# A nanobody against ferrous iron transport protein A

Let's begin with the surface our binder covers. The target is ferrous iron transport protein A from Desulfovibrionaceae, and the site has two parts: a largely hydrophobic patch formed mostly by strands, and the loop at the very start of the chain.

The target sequence: MSFRKTLRTVGAGENAFVVAVDAGWKARTRLESLGIIPGVEIDVLNNGGGPLIVSVGEGRIMVERGIAEKVLVA

The starting nanobody: EVQLVESGGGLVKPGGSLRLSCAASGFTSGNKVMAWFRQAPGKEREFVSAIVLSRVKYYADSVKGRFTISRDNAKNSLYLQMNSLRAEDTAVYYCARAPKPTVDFEVSDMDYWGQGTLVTVSS

We number residues sequentially along each chain, without an antibody numbering scheme. All the structures and binding outcomes we discuss are computed predictions, and none comes from an experiment.

The nanobody's CDR2 loop covers the patch. Between them, its Val52, Leu53, Arg55 and Val56 touch target Phe17, Val19, Pro38 and Ala74, and Arg55 forms a salt bridge with target Glu41. CDR3 runs along the target's first residues, with backbone hydrogen bonds from Val103 and Phe105 to target Phe3 and Met1, respectively. Framework Phe47 rests against those same two target residues.

Every mutation is in the binder, and each variant is built from the best design so far and compared with it.

## 1. Val103Ile/Glu106Trp

Our first variant, Val103Ile/Glu106Trp, is predicted to bind worse than the start. Isoleucine keeps valine's backbone hydrogen bond to target Phe3 and its packing against Phe3, Arg4, Val19 and Leu72. Tryptophan lies against target Met1 but gives up glutamate's hydrogen bond to that residue's backbone, and binder Val56 loses touch with target Val19. Either loss could matter, and we cannot separate the two mutations.

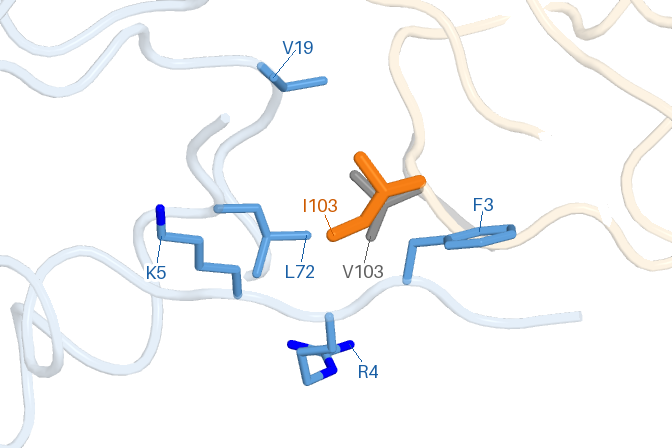
Val103Ile, with the old side chain in gray, the new one in orange, and target Phe3, Arg4, Lys5, Val19 and Leu72 in blue. These views use one predicted model apiece and draw its polar contacts as dashes; the description keeps to bonds found in a majority of the models.

## 2. Val103Leu

Val103Leu leaves predicted binding about the same. Leucine makes the same contacts as valine, so a slightly larger aliphatic side chain appears to fit. Elsewhere, binder Arg55 loses its salt bridge to target Glu41, and binder Val56 its contact with target Ala74, at no evident net cost. We stay with the starting design.

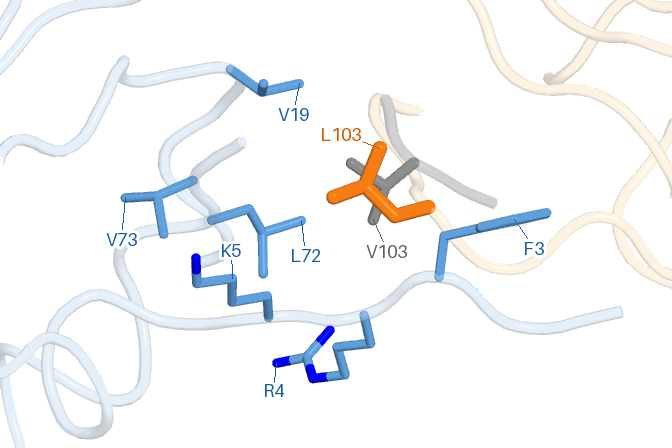
Val103Leu among target Phe3, Arg4, Val19 and Leu72.

## 3. Val52Leu

With Val52Leu we get a large predicted loss. Valine sits against target Val19, whereas the leucine variant cannot be placed reliably on the target. Both side chains are hydrophobic, so the likely trouble is shape: leucine reaches farther and may hold the surfaces apart.

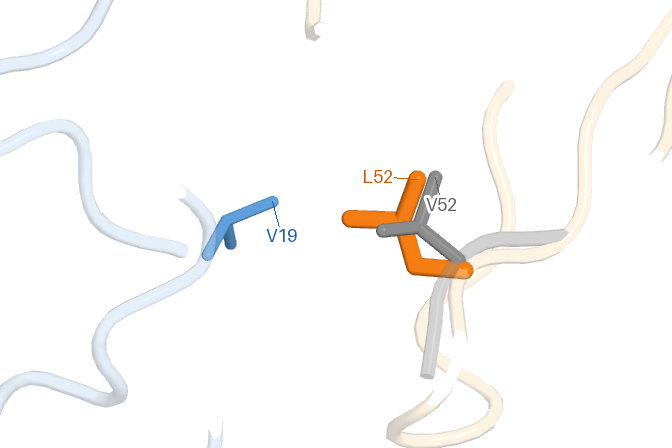
Val52Leu beside target Val19, overlaid on the earlier design's pose.

## 4. Phe105Tyr

Phe105Tyr underperforms badly in silico. Phenylalanine lies against target Phe3 while its backbone bonds to Met1; with tyrosine, no dependable binding arrangement emerges. The only addition is a hydroxyl, which may lack either room or a hydrogen-bond partner here.

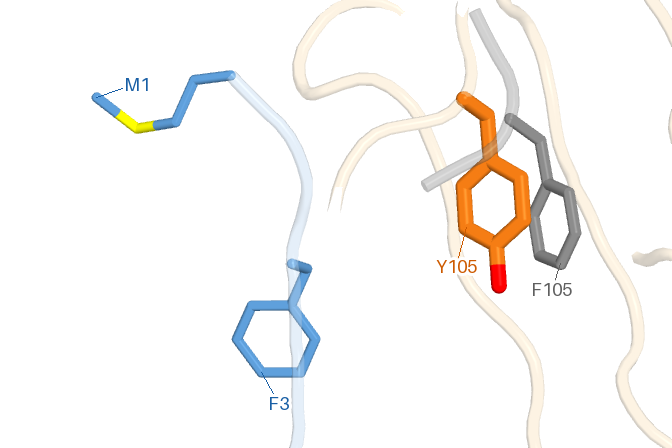
Phe105Tyr with target Met1 and Phe3.

## 5. Val103Tyr

Val103Tyr is predicted to bind far worse. Recall that valine nestles among target Phe3, Arg4, Val19 and Leu72. The tyrosine complex is too uncertain to give us contacts, but a bulky ring plausibly crowds this spot and disturbs the backbone pairing with Phe3.

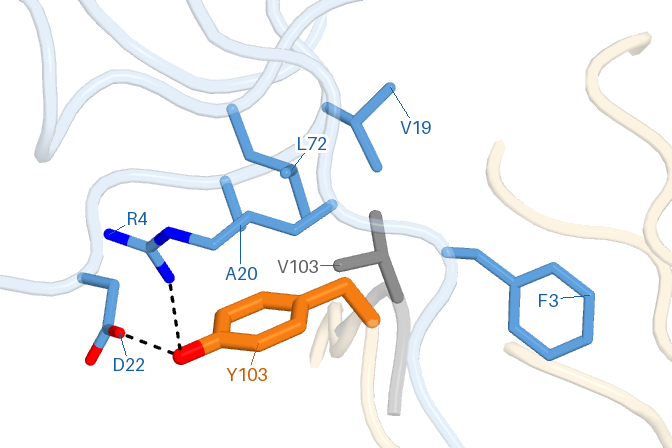
Val103Tyr amid target Phe3, Arg4, Val19, Ala20, Asp22 and Leu72.

## 6. Arg55Glu

Arg55Glu brings a large predicted loss. Arginine lies on target Phe17 and pairs with Glu41, and the glutamate variant finds no convincing position. Putting one negative charge near another probably creates repulsion, and the shorter side chain may also cover less of Phe17.

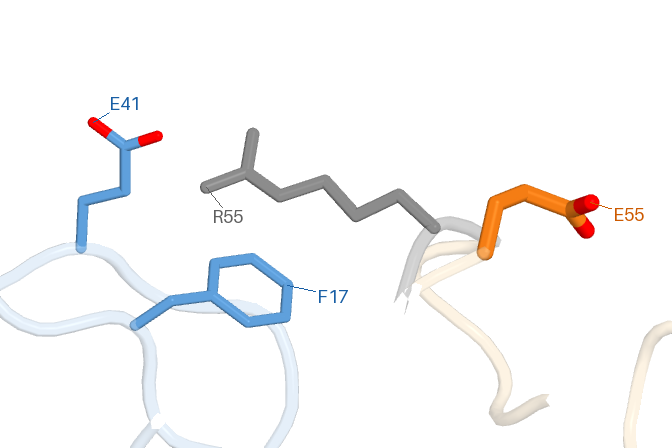
Arg55Glu near target Phe17 and Glu41, superimposed on the earlier design's pose.

## 7. Arg55Asn/Glu106Ile

The pair Arg55Asn/Glu106Ile underperforms by a wide margin in silico, leaving no trustworthy complex. Asparagine is neutral and probably too short to replace arginine against target Phe17 and Glu41. Isoleucine's side chain cannot make glutamate's hydrogen bond to the target Met1 backbone. Either mutation, or both, could be responsible.

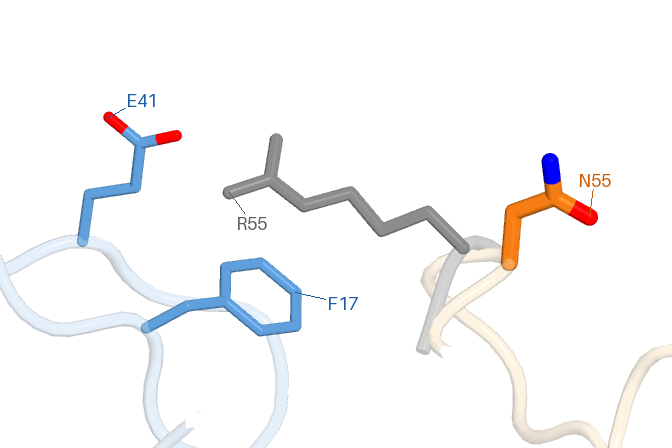
Arg55Asn with target Phe17 and Glu41, placed in the earlier design's pose.

## 8. Arg55Tyr/Tyr59Thr

For Arg55Tyr/Tyr59Thr, predicted binding is again far worse, and the new contacts are unresolved. Binder Tyr59 only grazes target Phe3, so suspicion falls on losing arginine's reach and charge beside target Phe17 and Glu41. That fits all three replacements at position 55, although this pair cannot prove it.

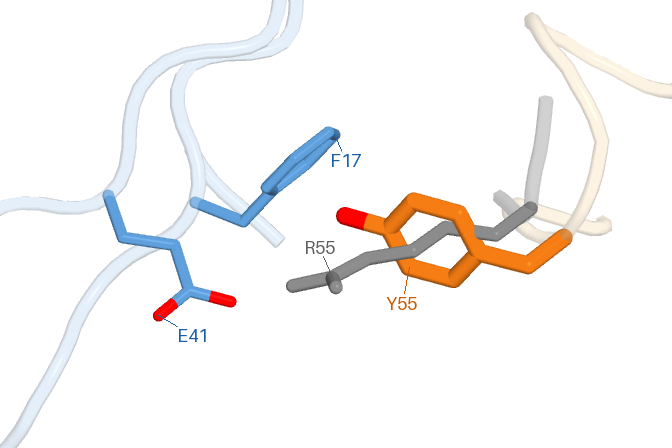
Arg55Tyr beside target Phe17 and Glu41, overlaid on the earlier design's pose.

## 9. Tyr59Leu

Tyr59Leu performs on a par with the start in silico. Leucine, like tyrosine, only brushes target Phe3, which suggests the aromatic ring contributes little here. The start remains the best design so far.

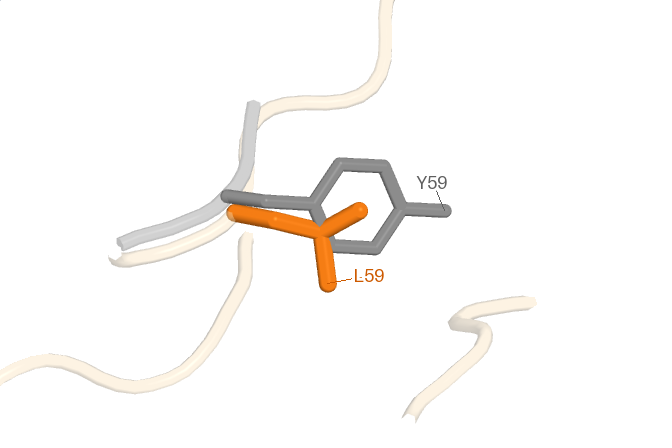
Tyr59Leu, with no target residue close enough to draw.

## 10. Val103Lys

Val103Lys produces a steep predicted loss, with no reliable placement on the target. Valine's neighbors are the hydrophobic target residues Phe3, Val19 and Leu72, plus the positive Arg4. A long, positively charged lysine probably suits neither kind of neighbor.

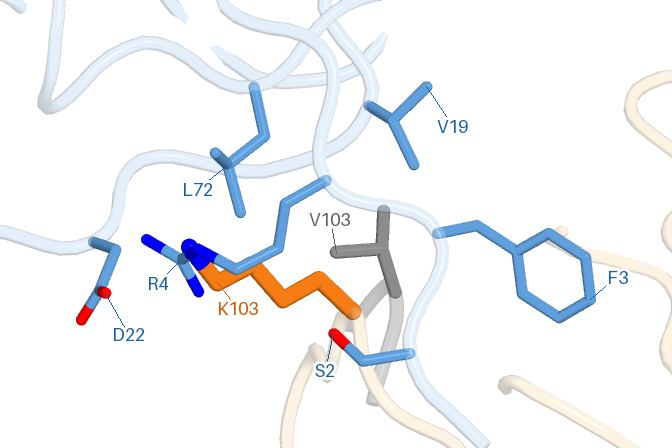
Val103Lys among target Phe3, Arg4, Val19 and Leu72, set in the earlier design's pose.

## 11. Val33Ser/Val103Thr

Val33Ser/Val103Thr outperforms the start in silico. Position 33, in CDR1, makes no consistent target contact before or after. Thr103 keeps the backbone bond to target Phe3 and the packing against Phe3, Val19 and Leu72, though no longer against Arg4. Binder Val56 also loses its contact with target Val19.

Threonine has nearly valine's shape with a hydroxyl in place of a methyl, which may suit a spot beside the target's polar backbone. We cannot credit either mutation alone, and both go forward in the best design so far.

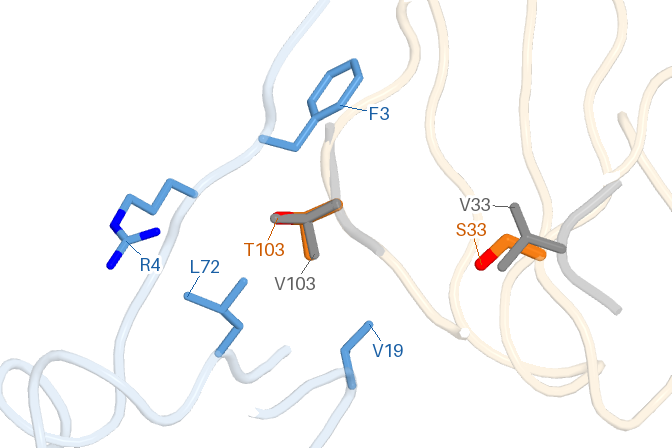
Val33Ser/Val103Thr, shown with target Phe3, Arg4, Val19 and Leu72.

## 12. Lys57Thr

Adding Lys57Thr makes no appreciable difference to predicted binding. Neither residue engages the target steadily. Binder Val56 regains target Val19, and binder Thr103 adds a hydrogen bond to the target Phe3 backbone. Notice that extra contacts need not mean a better design. We keep Lys57.

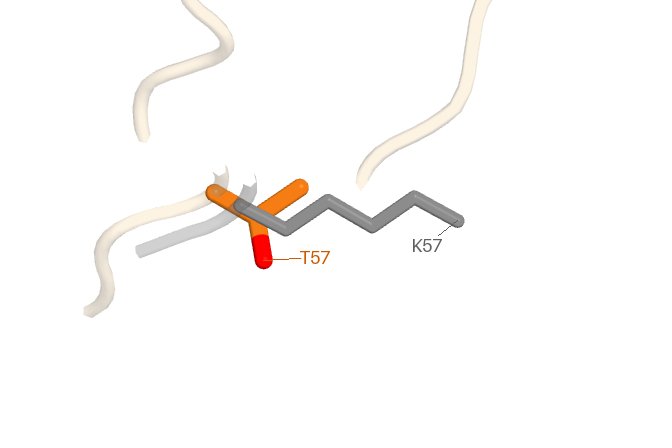
Lys57Thr, with no target residue within drawing distance.

## 13. Tyr59Leu

Tyr59Leu, now alongside Ser33 and Thr103, is again about neutral in silico. Either side chain merely skims target Phe3. A close approach between two positive residues, binder Lys100 and target Arg28, disappears without evident benefit, and Tyr59 stays.

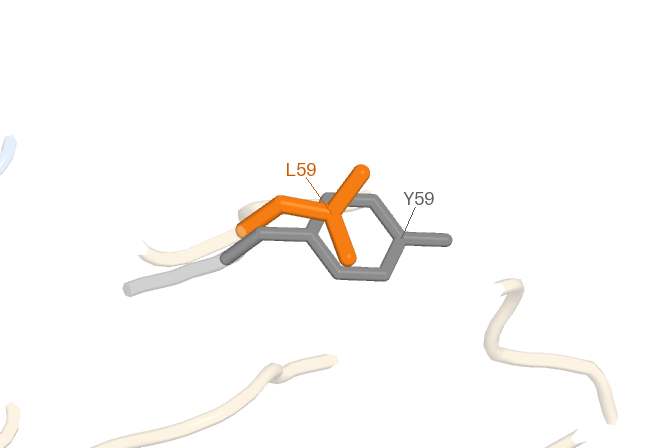
Tyr59Leu, with no target residue near enough to appear.

## 14. Leu53Gly/Val56Ile

Leu53Gly/Val56Ile is predicted to bind much worse. In the best design so far, Leu53 touches target Phe17 and Pro38, and Val56 touches target Phe17 and Ala74; the variant has no well-defined interface. Glycine removes a hydrophobic side chain and may loosen the loop, while isoleucine adds bulk. Either could spoil the fit over Phe17.

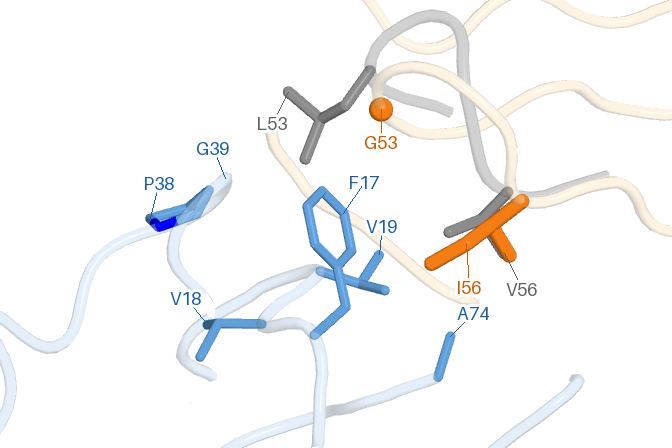
Leu53Gly/Val56Ile with target Phe17, Val19, Pro38 and Ala74, superimposed on the earlier design's pose.

## 15. Asp104Pro/Phe105Arg

Asp104Pro/Phe105Arg gives a large predicted loss, and its binding geometry is uncertain. Proline cannot reproduce aspartate's hydrogen bond to target Ser2, and it constrains the backbone in the stretch that pairs with the target. Arginine puts a charge where phenylalanine meets target Phe3. Both are plausible causes.

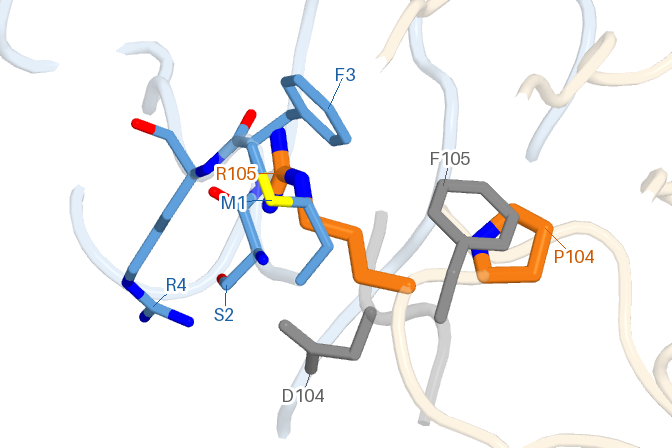
Asp104Pro/Phe105Arg along target Met1, Ser2, Phe3 and Arg4, placed in the earlier design's pose.

## 16. Lys100Arg

Lys100Arg gives a predicted gain. Lysine sits near the like charge of target Arg28, whereas arginine, though still positive, has no persistent target contact. Binder Val56 recovers target Val19, and binder Thr103 gains a hydrogen bond to the target Phe3 backbone.

Less repulsion and better seating may help together. But variants 12 and 13 show these changes separately without a gain, so the contacts do not fully explain the result. Arg100 joins Ser33 and Thr103 in the best design so far.

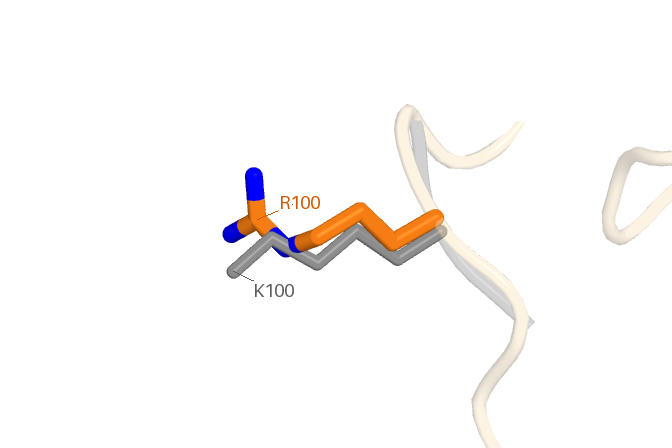
Lys100Arg, with no target residue close enough to show.

## 17. Tyr58His/Pro101Leu

In silico, Tyr58His/Pro101Leu underperforms severely. Tyr58 leans on target Phe3 and Pro101 on target Pro38, and once they are replaced we have no credible complex to inspect. Histidine is smaller and more polar than tyrosine, and leucine lacks proline's rigidity. Poorer packing or a changed CDR3 shape could account for the loss.

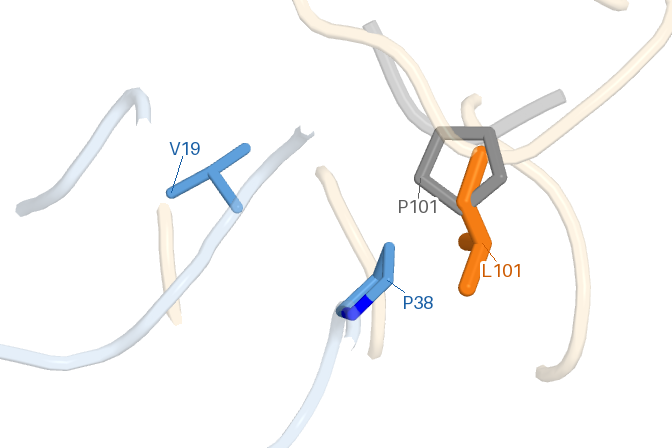
Pro101Leu near target Val19 and Pro38, overlaid on the earlier design's pose.

## 18. Lys32Asp

Lys32Asp is predicted to bind better, and we carry it forward. This CDR1 position has no stable target contact with either side chain, although binder Leu53 regains contact with target Val19. The charge reversal might act through longer-range electrostatics or loop positioning; direct contacts do not explain it.

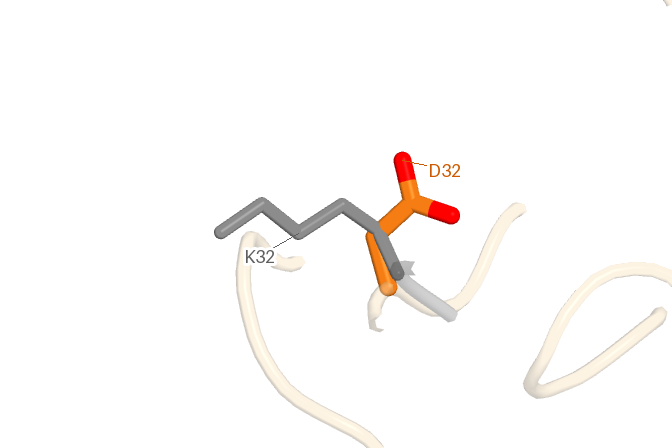
Lys32Asp, with no target residue near enough to draw.

## What this target wants from a binder

The best design overall carries Lys32Asp/Val33Ser/Lys100Arg/Val103Thr. It is predicted to bind far better than the start, and its interface is modelled with confidence.

Its sequence: EVQLVESGGGLVKPGGSLRLSCAASGFTSGNDSMAWFRQAPGKEREFVSAIVLSRVKYYADSVKGRFTISRDNAKNSLYLQMNSLRAEDTAVYYCARAPRPTTDFEVSDMDYWGQGTLVTVSS

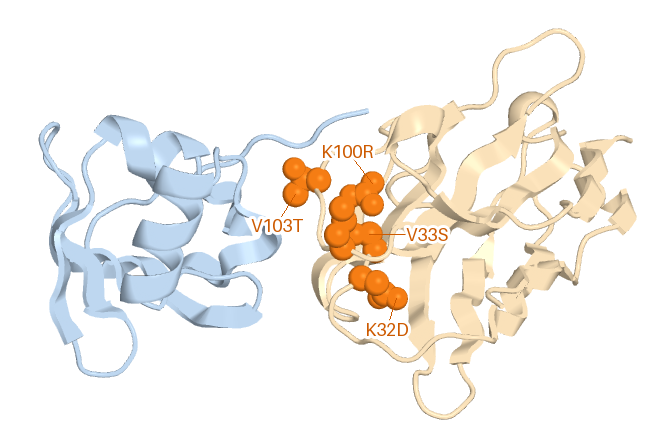
The whole final complex, with the target in pale blue, the binder in pale orange, and side chains that differ from the start as orange spheres.

So what do the predictions favor? First, a CDR3 that follows the target's N-terminus. Binder positions 103 and 105 pair with the target backbone, while Asp104 and Glu106 offer hydrogen bonds to target Ser2 and Met1. Aromatic binder residues Phe47, Tyr58 and Phe105 gather around target Phe3. Position 103 suits a modest, uncharged side chain: threonine in the best design, with valine and leucine about equal to each other.

Second, they favor a close hydrophobic fit over target Phe17, Val19, Pro38 and Ala74, supplied by binder Val52, Leu53, Val56 and Pro101. Beside these, they prefer arginine at binder position 55, long enough to cover target Phe17 and charged to complement Glu41.

Third, they argue against extra bulk at binder position 52, tyrosine or lysine at 103, a hydroxyl on the ring at 105, and a negative charge at 55. Every predicted gain includes a mutation outside the packed interface, at position 32, 33 or 100. The predictions therefore favor preserving the shape of the central contacts and varying the residues around them.